Fitting an antibody to a RelE/ParE toxin from Jiella

The surface this antibody Fv covered was made of two helices and the neighbouring strands of a type II toxin-antitoxin system RelE/ParE family toxin from Jiella. It mixed hydrophobic side chains with charged ones.

The target sequence: MSRLHFTPAADRDLAAIYIYSYARFGQAQADRYVTEIVRRCEAVASGRLPSRDASRYRKGLRSHRTGSHIVFHLDSGRGELLVVRILHSRMRLDDHL

The starting binder: VH: QVQLQESGAEVMKPGASVKISCKATGYSFTSDDIEWMKQRPGGGLEYIGEIELDDGETYYNEKFKGKATFTADTSSNTAYMQLSSLTSEDSAVYYCARLESNGTYWGQGTTLTVSS VL: DIELTQSPATLSVTPGDSVSLSCRASQSRGIFVHWYQQKSHEPPRLLIKYLFILQSGIPSRFSGSGSGTDFTLSINSVETEDFGMYFCGQSKEDPSTFGGGTKLEIK

Modelled complex:
Amino acid sequence: MSRLHFTPAADRDLAAIYIYSYARFGQAQADRYVTEIVRRCEAVASGRLPSRDASRYRKGLRSHRTGSHIVFHLDSGRGELLVVRILHSRMRLDDHL
Amino acid sequence: QVQLQESGAEVMKPGASVKISCKATGYSFTSDDIEWMKQRPGGGLEYIGEIELDDGETYYNEKFKGKATFTADTSSNTAYMQLSSLTSEDSAVYYCARLESNGTYWGQGTTLTVSS
Amino acid sequence: DIELTQSPATLSVTPGDSVSLSCRASQSRGIFVHWYQQKSHEPPRLLIKYLFILQSGIPSRFSGSGSGTDFTLSINSVETEDFGMYFCGQSKEDPSTFGGGTKLEIK
């Protein structure tokens, strides 16, 4: 059974996304958006959604997009997915990875 | 194969101070953060705060500021929590915890008893 | 601080029953609710993170649901190893806070 884990940095990224989305779009939209981010992570972990190679930033790194954010993750080597960062697509990714 | 070993149980008198240790062994791939938690008998958990082992950066739950003080010894990979001015309200099991890629690892817990 | 109220305080069941444990927050928590299991003389064990994400090694008979202020941990066909304490926790606002727990015990 595929499992999903989050680093402390990824937890902070998700919280920050919620705070920003709440302030700009209200509670209902913020709830839907962060829920979709996590659901797509789970879909990647289970093999139902593909991911892209992101190894140019870090060996073994993969990514997928949800909305305006790119989720970066690693295979933990035990059939589990570790979310490392959740970054806005317009960020300078080299500075954050 | 990350392990967290806490110091042994303590029996203390009111007004004293105690220092609980949490030694991390094994290799970590994800973070050096050590979280501290309090659990009183029959009660739920309380988050106390956290410390990063590599640079000593701390965060405290406001409820525990002045009560708890975190330090770290990076050479021995050990976090410490000092509890000051002990009262019976401080009697609890104290856990340290660390997130790894394959789950969260908890220390075995340190039972603190503050009694007259 | 955000209050989490768990109910019932104790739930007595026979192995094979399906159960639901309730957690109600004083303010909306969205996805930022987590569930823990604790057996006697053991540290807590994270079961579910971010409302519905089942953690490694946790049987699929566990599931989480809810929205707004109302959250539920469901256990389909309780097994003998499932008896113990269950806590919900929230991480939307600092400090993280926890419910008082529900004891799941054999009838």

All structures and effects here were computed rather than measured, with each outcome resting on a model's assessment of the interface. H: and L: mark the binder's heavy and light chains, unprefixed residues belong to the target, and numbering is sequential along each chain. Every step was made on the best design so far and compared with it.

The first step paired L:F52→L with L:S56→R, and binding was expected to decrease. In CDR-L2, L:F52 had rested against V38 and R39, while L:S56 hydrogen-bonded to H5 and E80. The variant could not be placed reliably on the target. Leucine offers less surface than phenylalanine and arginine needs far more room than serine, so either could have been responsible.

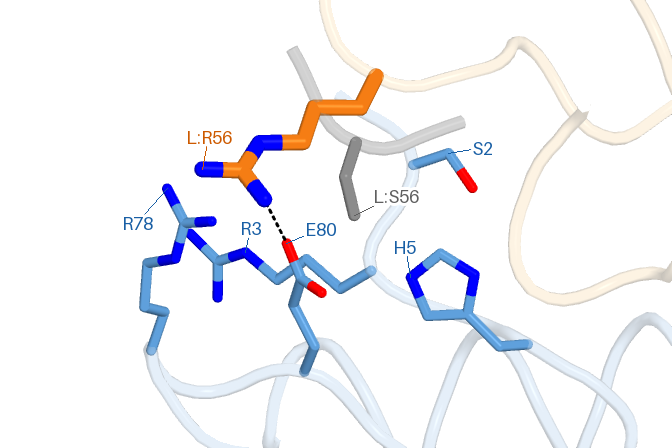
L:S56→R near R3, H5 and E80, with the old side chain in gray, the new one in orange and target residues in blue. The close-ups each come from a single predicted structure, whose polar contacts are dashed; a bond that most other predictions lack is treated as absent in the text.

With L:K49→Y, the complex was likely looser. This framework lysine had formed a salt bridge with D11, and without it the model found no convincing arrangement. Tyrosine can donate a hydrogen bond, but it presumably could not replace a positive charge beside the aspartate.

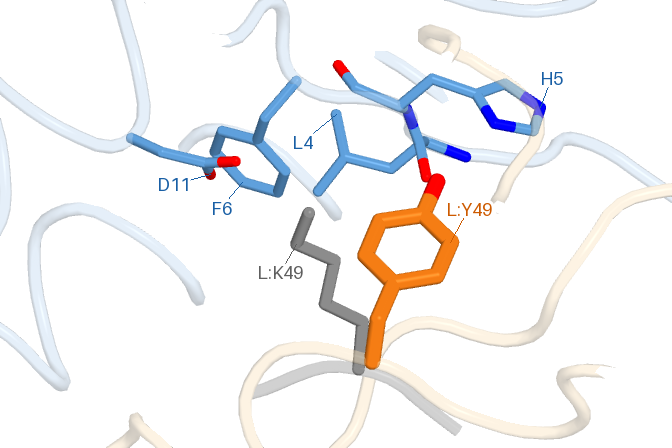
L:K49→Y near F6 and D11, overlaid on the earlier pose.

Next came L:L54→V, and predicted binding held. The CDR-L2 leucine had leaned on R3, whereas the shorter valine made no lasting contact. That touch apparently contributed little, though the mutation offered no gain and was not kept.

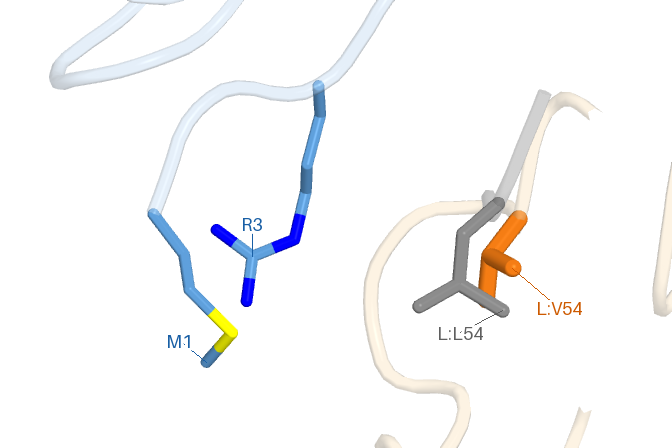
L:L54→V beside M1 and R3.

H:G103→T and L:F32→V, applied together, yielded a looser binder in the prediction. H:G103 in CDR-H3 had no stable contact, while L:F32 in CDR-L1 lay against L14, Y18 and V34. The variant's position was uncertain. Losing the ring was a plausible cause, but replacing a glycine can also strain a loop.

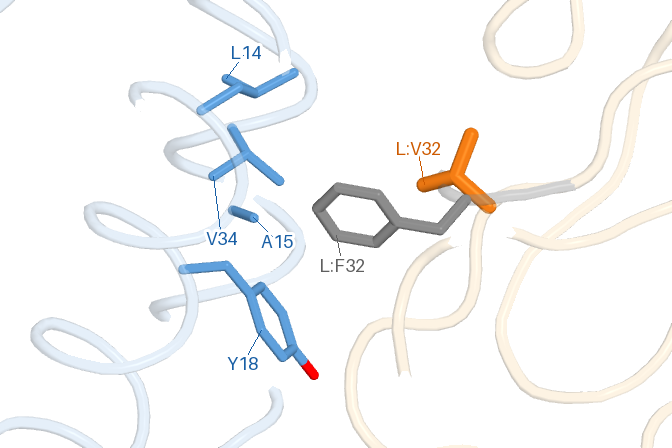
L:F32→V near L14, A15, Y18 and V34, overlaid on the earlier pose.

When it came to H:D33→Y, predicted binding got much better. The CDR-H1 aspartate had only grazed R12, but the tyrosine settled against T7 and P8, and aromatic rings are good partners for proline. The whole pose shifted: H:E50 gained contact with P8 and a salt bridge to R12, and H:Y59 also met R12. Meanwhile L:S28 lost its hydrogen bond to Q27, and L:I31 let go of T35 and V38. The benefit probably came from this broader heavy-chain grip as well as the ring itself. This became the best design so far.

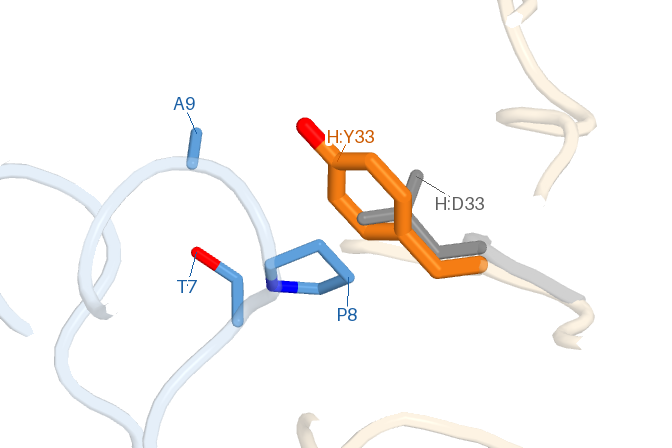
H:D33→Y beside T7, P8 and A9, with the old binder overlaid on the new pose.

After L:F32→M, binding was expected to fall sharply. The phenylalanine now sat against L14, A15 and Y18, and methionine reached the same residues, so the contacts alone did not explain the drop. A flexible chain may have filled the space less well than a flat, rigid ring.

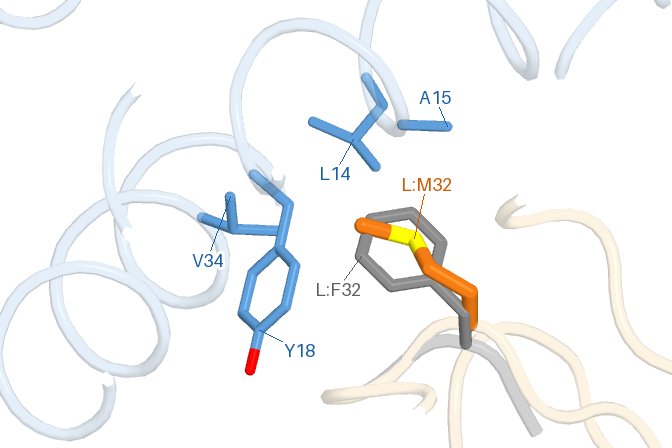
L:F32→M among L14, A15, Y18 and V34.

The complex bearing H:E50→L was likely far looser. Leucine preserved this CDR-H2 position's contact with P8 but could not form the salt bridge to R12, and a second bridge, from L:D94 to R12, vanished too. The arginine evidently needed a charged partner more than P8 needed extra hydrophobic cover.

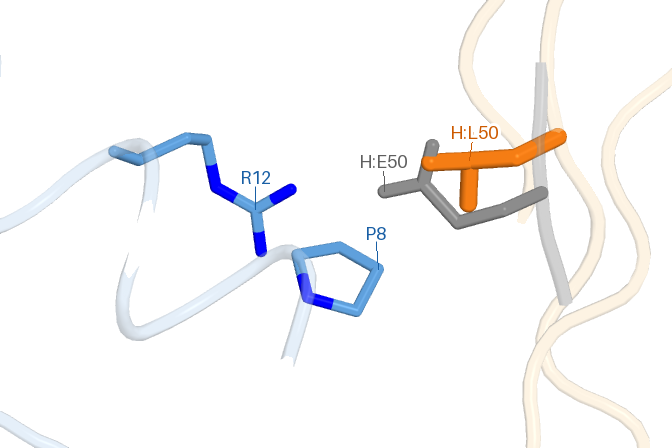
H:E50→L beside P8 and R12.

Another step combined L:I31→D with L:K92→L, and modelled binding worsened greatly. L:I31 in CDR-L1 had touched V34, and L:K92 in CDR-L3 had lain along Y18. No dependable pose emerged. A carboxylate against a valine is usually costly, although this step alone could not separate the two mutations.

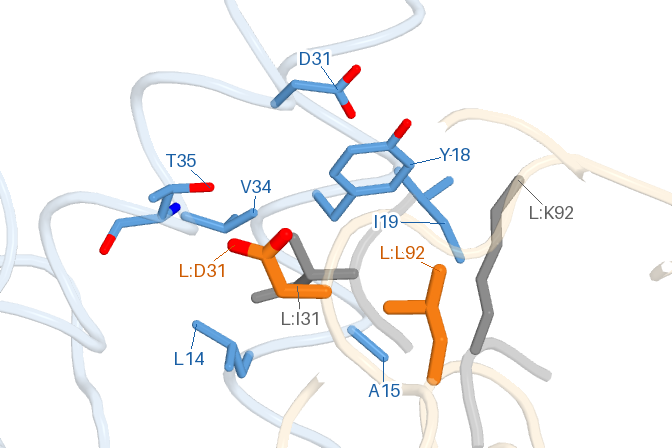
L:I31→D and L:K92→L near Y18, I19, V34 and T35, overlaid on the earlier pose.

L:S91→D gave a much looser predicted binder. The CDR-L3 serine had hydrogen-bonded to D11, and the model could no longer settle on a complex. The likely trouble was that a hydrogen-bond donor had become a negative charge facing another negative charge.

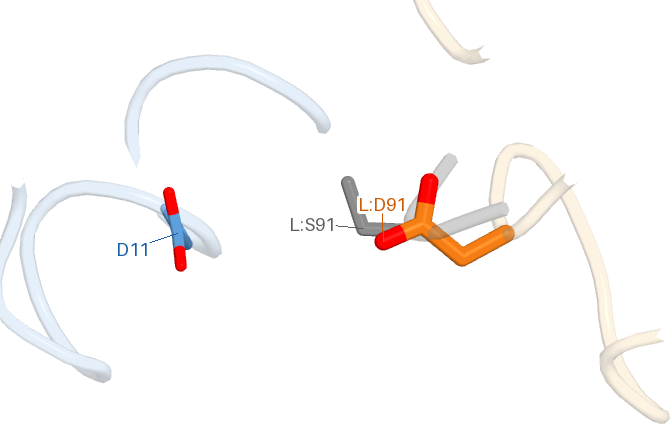
L:S91→D beside D11.

As for L:F32→W, computed binding got far worse. Phenylalanine's seat on L14, A15 and Y18 gave way to an uncertain placement of the binder. Being aromatic was apparently not enough. Taken with the methionine and, less cleanly, the valine, this suggested a site closely matched to phenylalanine's size and shape.

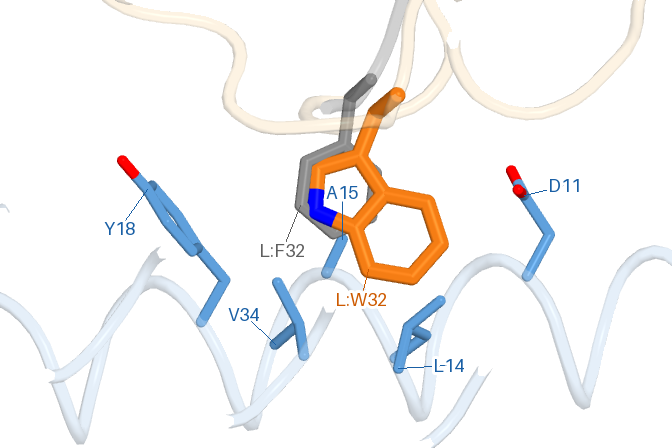
L:F32→W near L14, A15 and Y18, overlaid on the earlier pose.

With L:I31→N and L:S91→A together, binding was expected to decrease steeply. One mutation put a polar amide where isoleucine had met V34, and the other removed the hydroxyl that bonded to D11. The variant had no trustworthy pose, and either loss could have accounted for that.

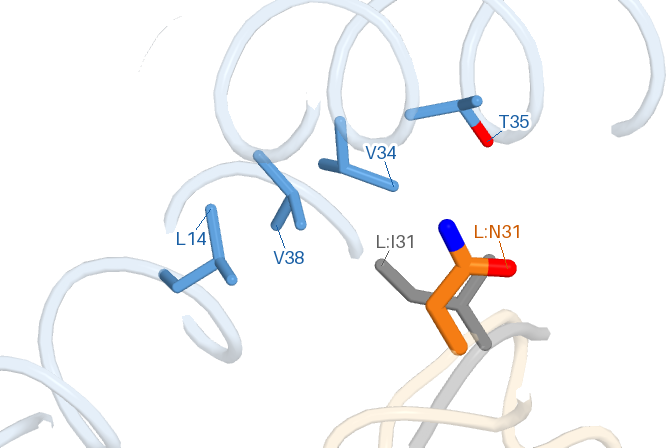
L:I31→N near V34, T35 and V38, overlaid on the earlier pose.

The complex with H:F29→Y was likely looser. This CDR-H1 phenylalanine had touched L82, while the tyrosine held no regular contact. Farther away, L:S56 lost its contact with R3 and L:D94 its salt bridge to R12. Such scattered losses hinted that the added hydroxyl had disturbed the loop and with it the binder's seating.

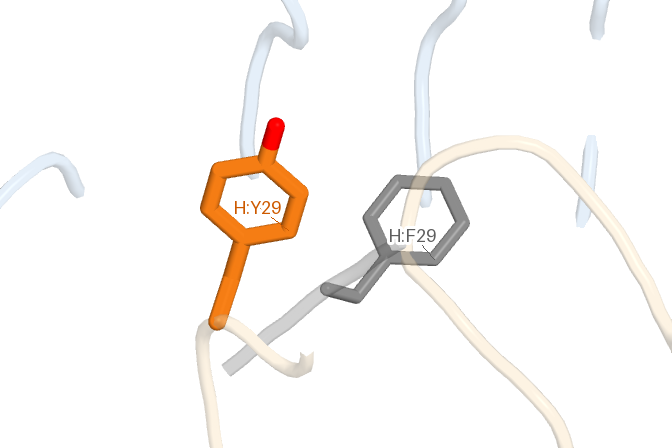
H:F29→Y, with the old binder overlaid on the new pose and no target residue close enough to draw.

Then L:K92→L was tried alone, and predicted binding improved. Lysine had touched only Y18, whereas leucine covered A15, Y18 and I19, a hydrophobic stretch of helix that plausibly preferred a branched, uncharged partner. The mutation was carried forward. It also pointed to L:I31→D as the harmful half of the earlier pair.

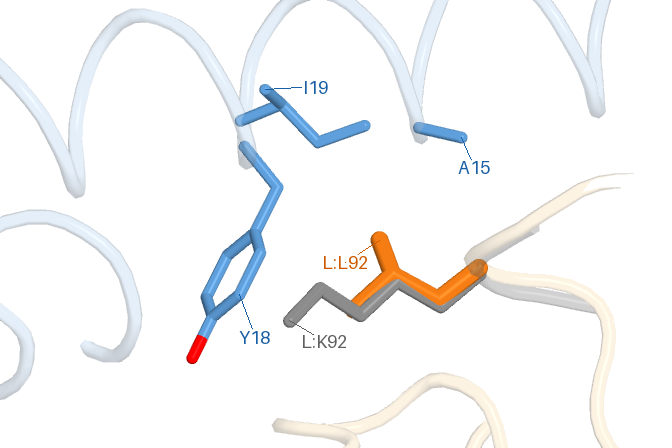
L:K92→L against A15, Y18 and I19.

L:I31→L yielded a looser binder in the model. Isoleucine was by now touching V34 and V38. Leucine kept both and added T35, while L:F32 picked up V34, so the contacts did not account for the decline. Isoleucine's branching close to the backbone may simply have fitted better.

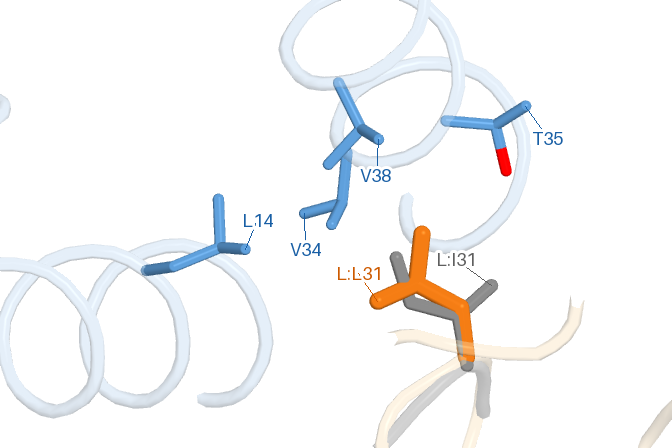
L:I31→L near V34, T35 and V38.

When L:L54→I was joined with L:L92→F, predicted binding got much worse. L:L54 had just brushed S2, and the isoleucine made a backbone-to-backbone hydrogen bond with it. Phenylalanine met A15, Y18 and I19, just as leucine had. No lost contact explained the result. The earlier tolerance of valine at L:54 cast some suspicion on the bulkier ring at L:92, but neither mutation was tested alone.

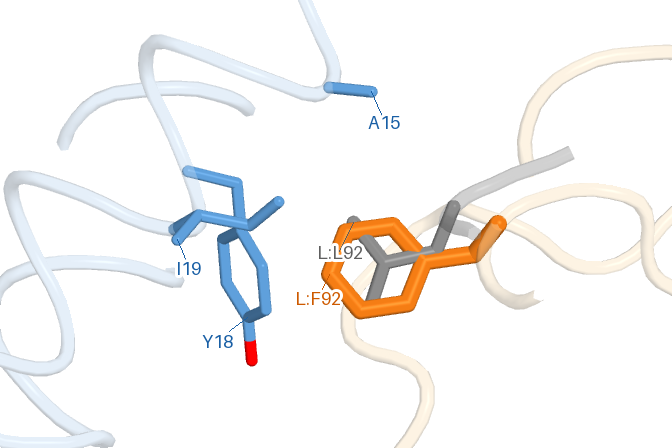
L:L92→F against A15, Y18 and I19.

Once H:S31→W and H:E100→N were introduced, binding was expected to increase. In CDR-H1, the serine's hydrogen bond to R58 was exchanged for a tryptophan spread across R58, L61, L74 and V84. In CDR-H3, asparagine skimmed L82 as glutamate had, and neighbouring H:S101 gained contact with L82. Burying more hydrophobic surface and removing a charge near a leucine were both plausible benefits. Both mutations were kept.

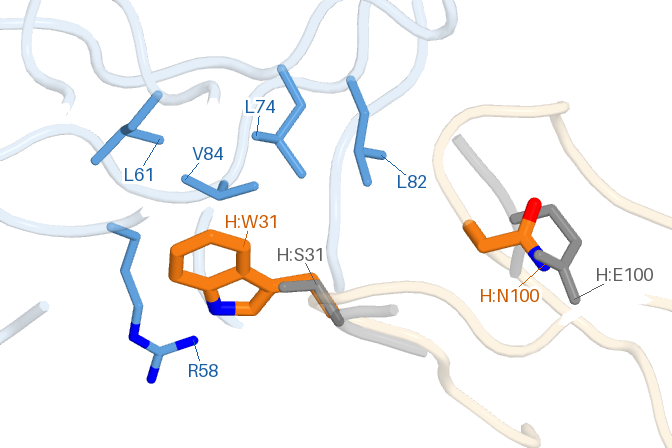
H:S31→W and H:E100→N near R58, L61, L74, L82 and V84.

The complex bearing H:Y59→H was likely no different. Tyrosine and histidine at this CDR-H2 position both lay against R12, suggesting that either flat ring could serve. The tyrosine stayed.

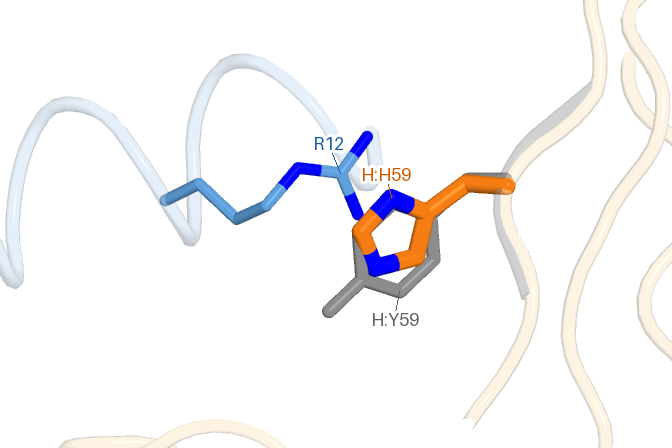
H:Y59→H beside R12.

For H:W31→D, modelled binding held. Aspartate gave up the tryptophan's contacts with R58, L61, L74 and V84 and made no persistent ones of its own. That extensive packing therefore seemed dispensable. The earlier gain may have owed more to H:E100→N, though it was never tested alone. The tryptophan was retained.

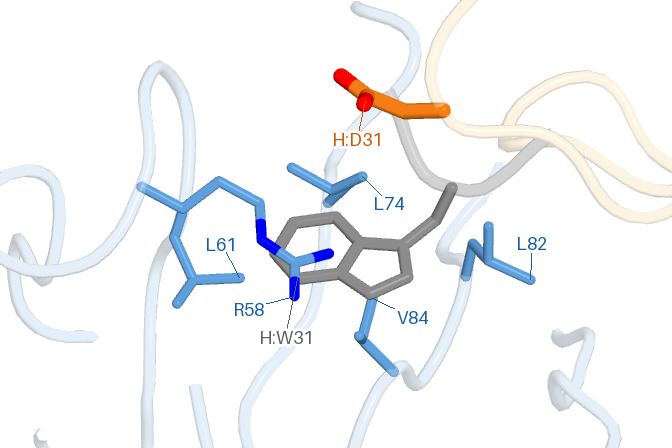
H:W31→D near R58, L61, L74 and V84.

The best design overall carried H:S31→W, H:D33→Y, H:E100→N and L:K92→L. It had a confidently modelled interface and was predicted to bind far better than the start.

Its sequence: VH: QVQLQESGAEVMKPGASVKISCKATGYSFTWDYIEWMKQRPGGGLEYIGEIELDDGETYYNEKFKGKATFTADTSSNTAYMQLSSLTSEDSAVYYCARLNSNGTYWGQGTTLTVSS VL: DIELTQSPATLSVTPGDSVSLSCRASQSRGIFVHWYQQKSHEPPRLLIKYLFILQSGIPSRFSGSGSGTDFTLSINSVETEDFGMYFCGQSLEDPSTFGGGTKLEIK

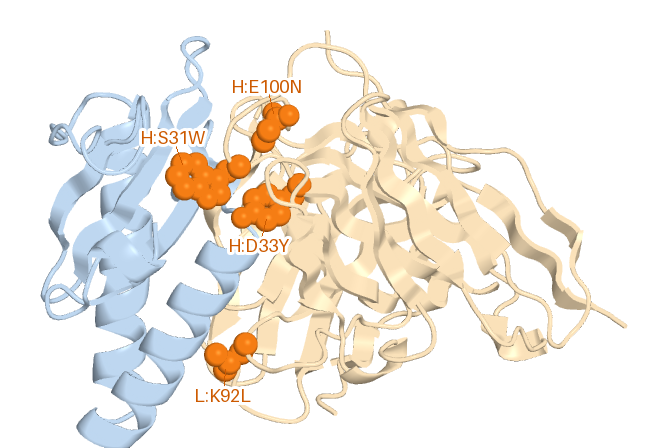
The final complex, with the target in pale blue, the binder in pale orange and the side chains that differ from the start as orange spheres.

For this target, the predictions favored a close fit along the helix running from P8 to I19. That meant tyrosine at H:33 against T7 and P8, glutamate at H:50 for R12 with a flat ring at H:59 alongside, and lysine at L:49 for D11, with a small serine kept at L:91. The hydrophobic patches favored particular shapes: phenylalanine at L:32 against L14, A15 and Y18, leucine at L:92 against A15, Y18 and I19, and isoleucine at L:31 against V34 and V38. Phenylalanine was also preferred to tyrosine at H:29, while H:31 and L:54 each tolerated a smaller side chain.

The predictions argued against removing the charged partners of D11 and R12, putting an acid next to D11 or V34, and treating hydrophobic residues as interchangeable. Additional contacts did not by themselves mean tighter predicted binding.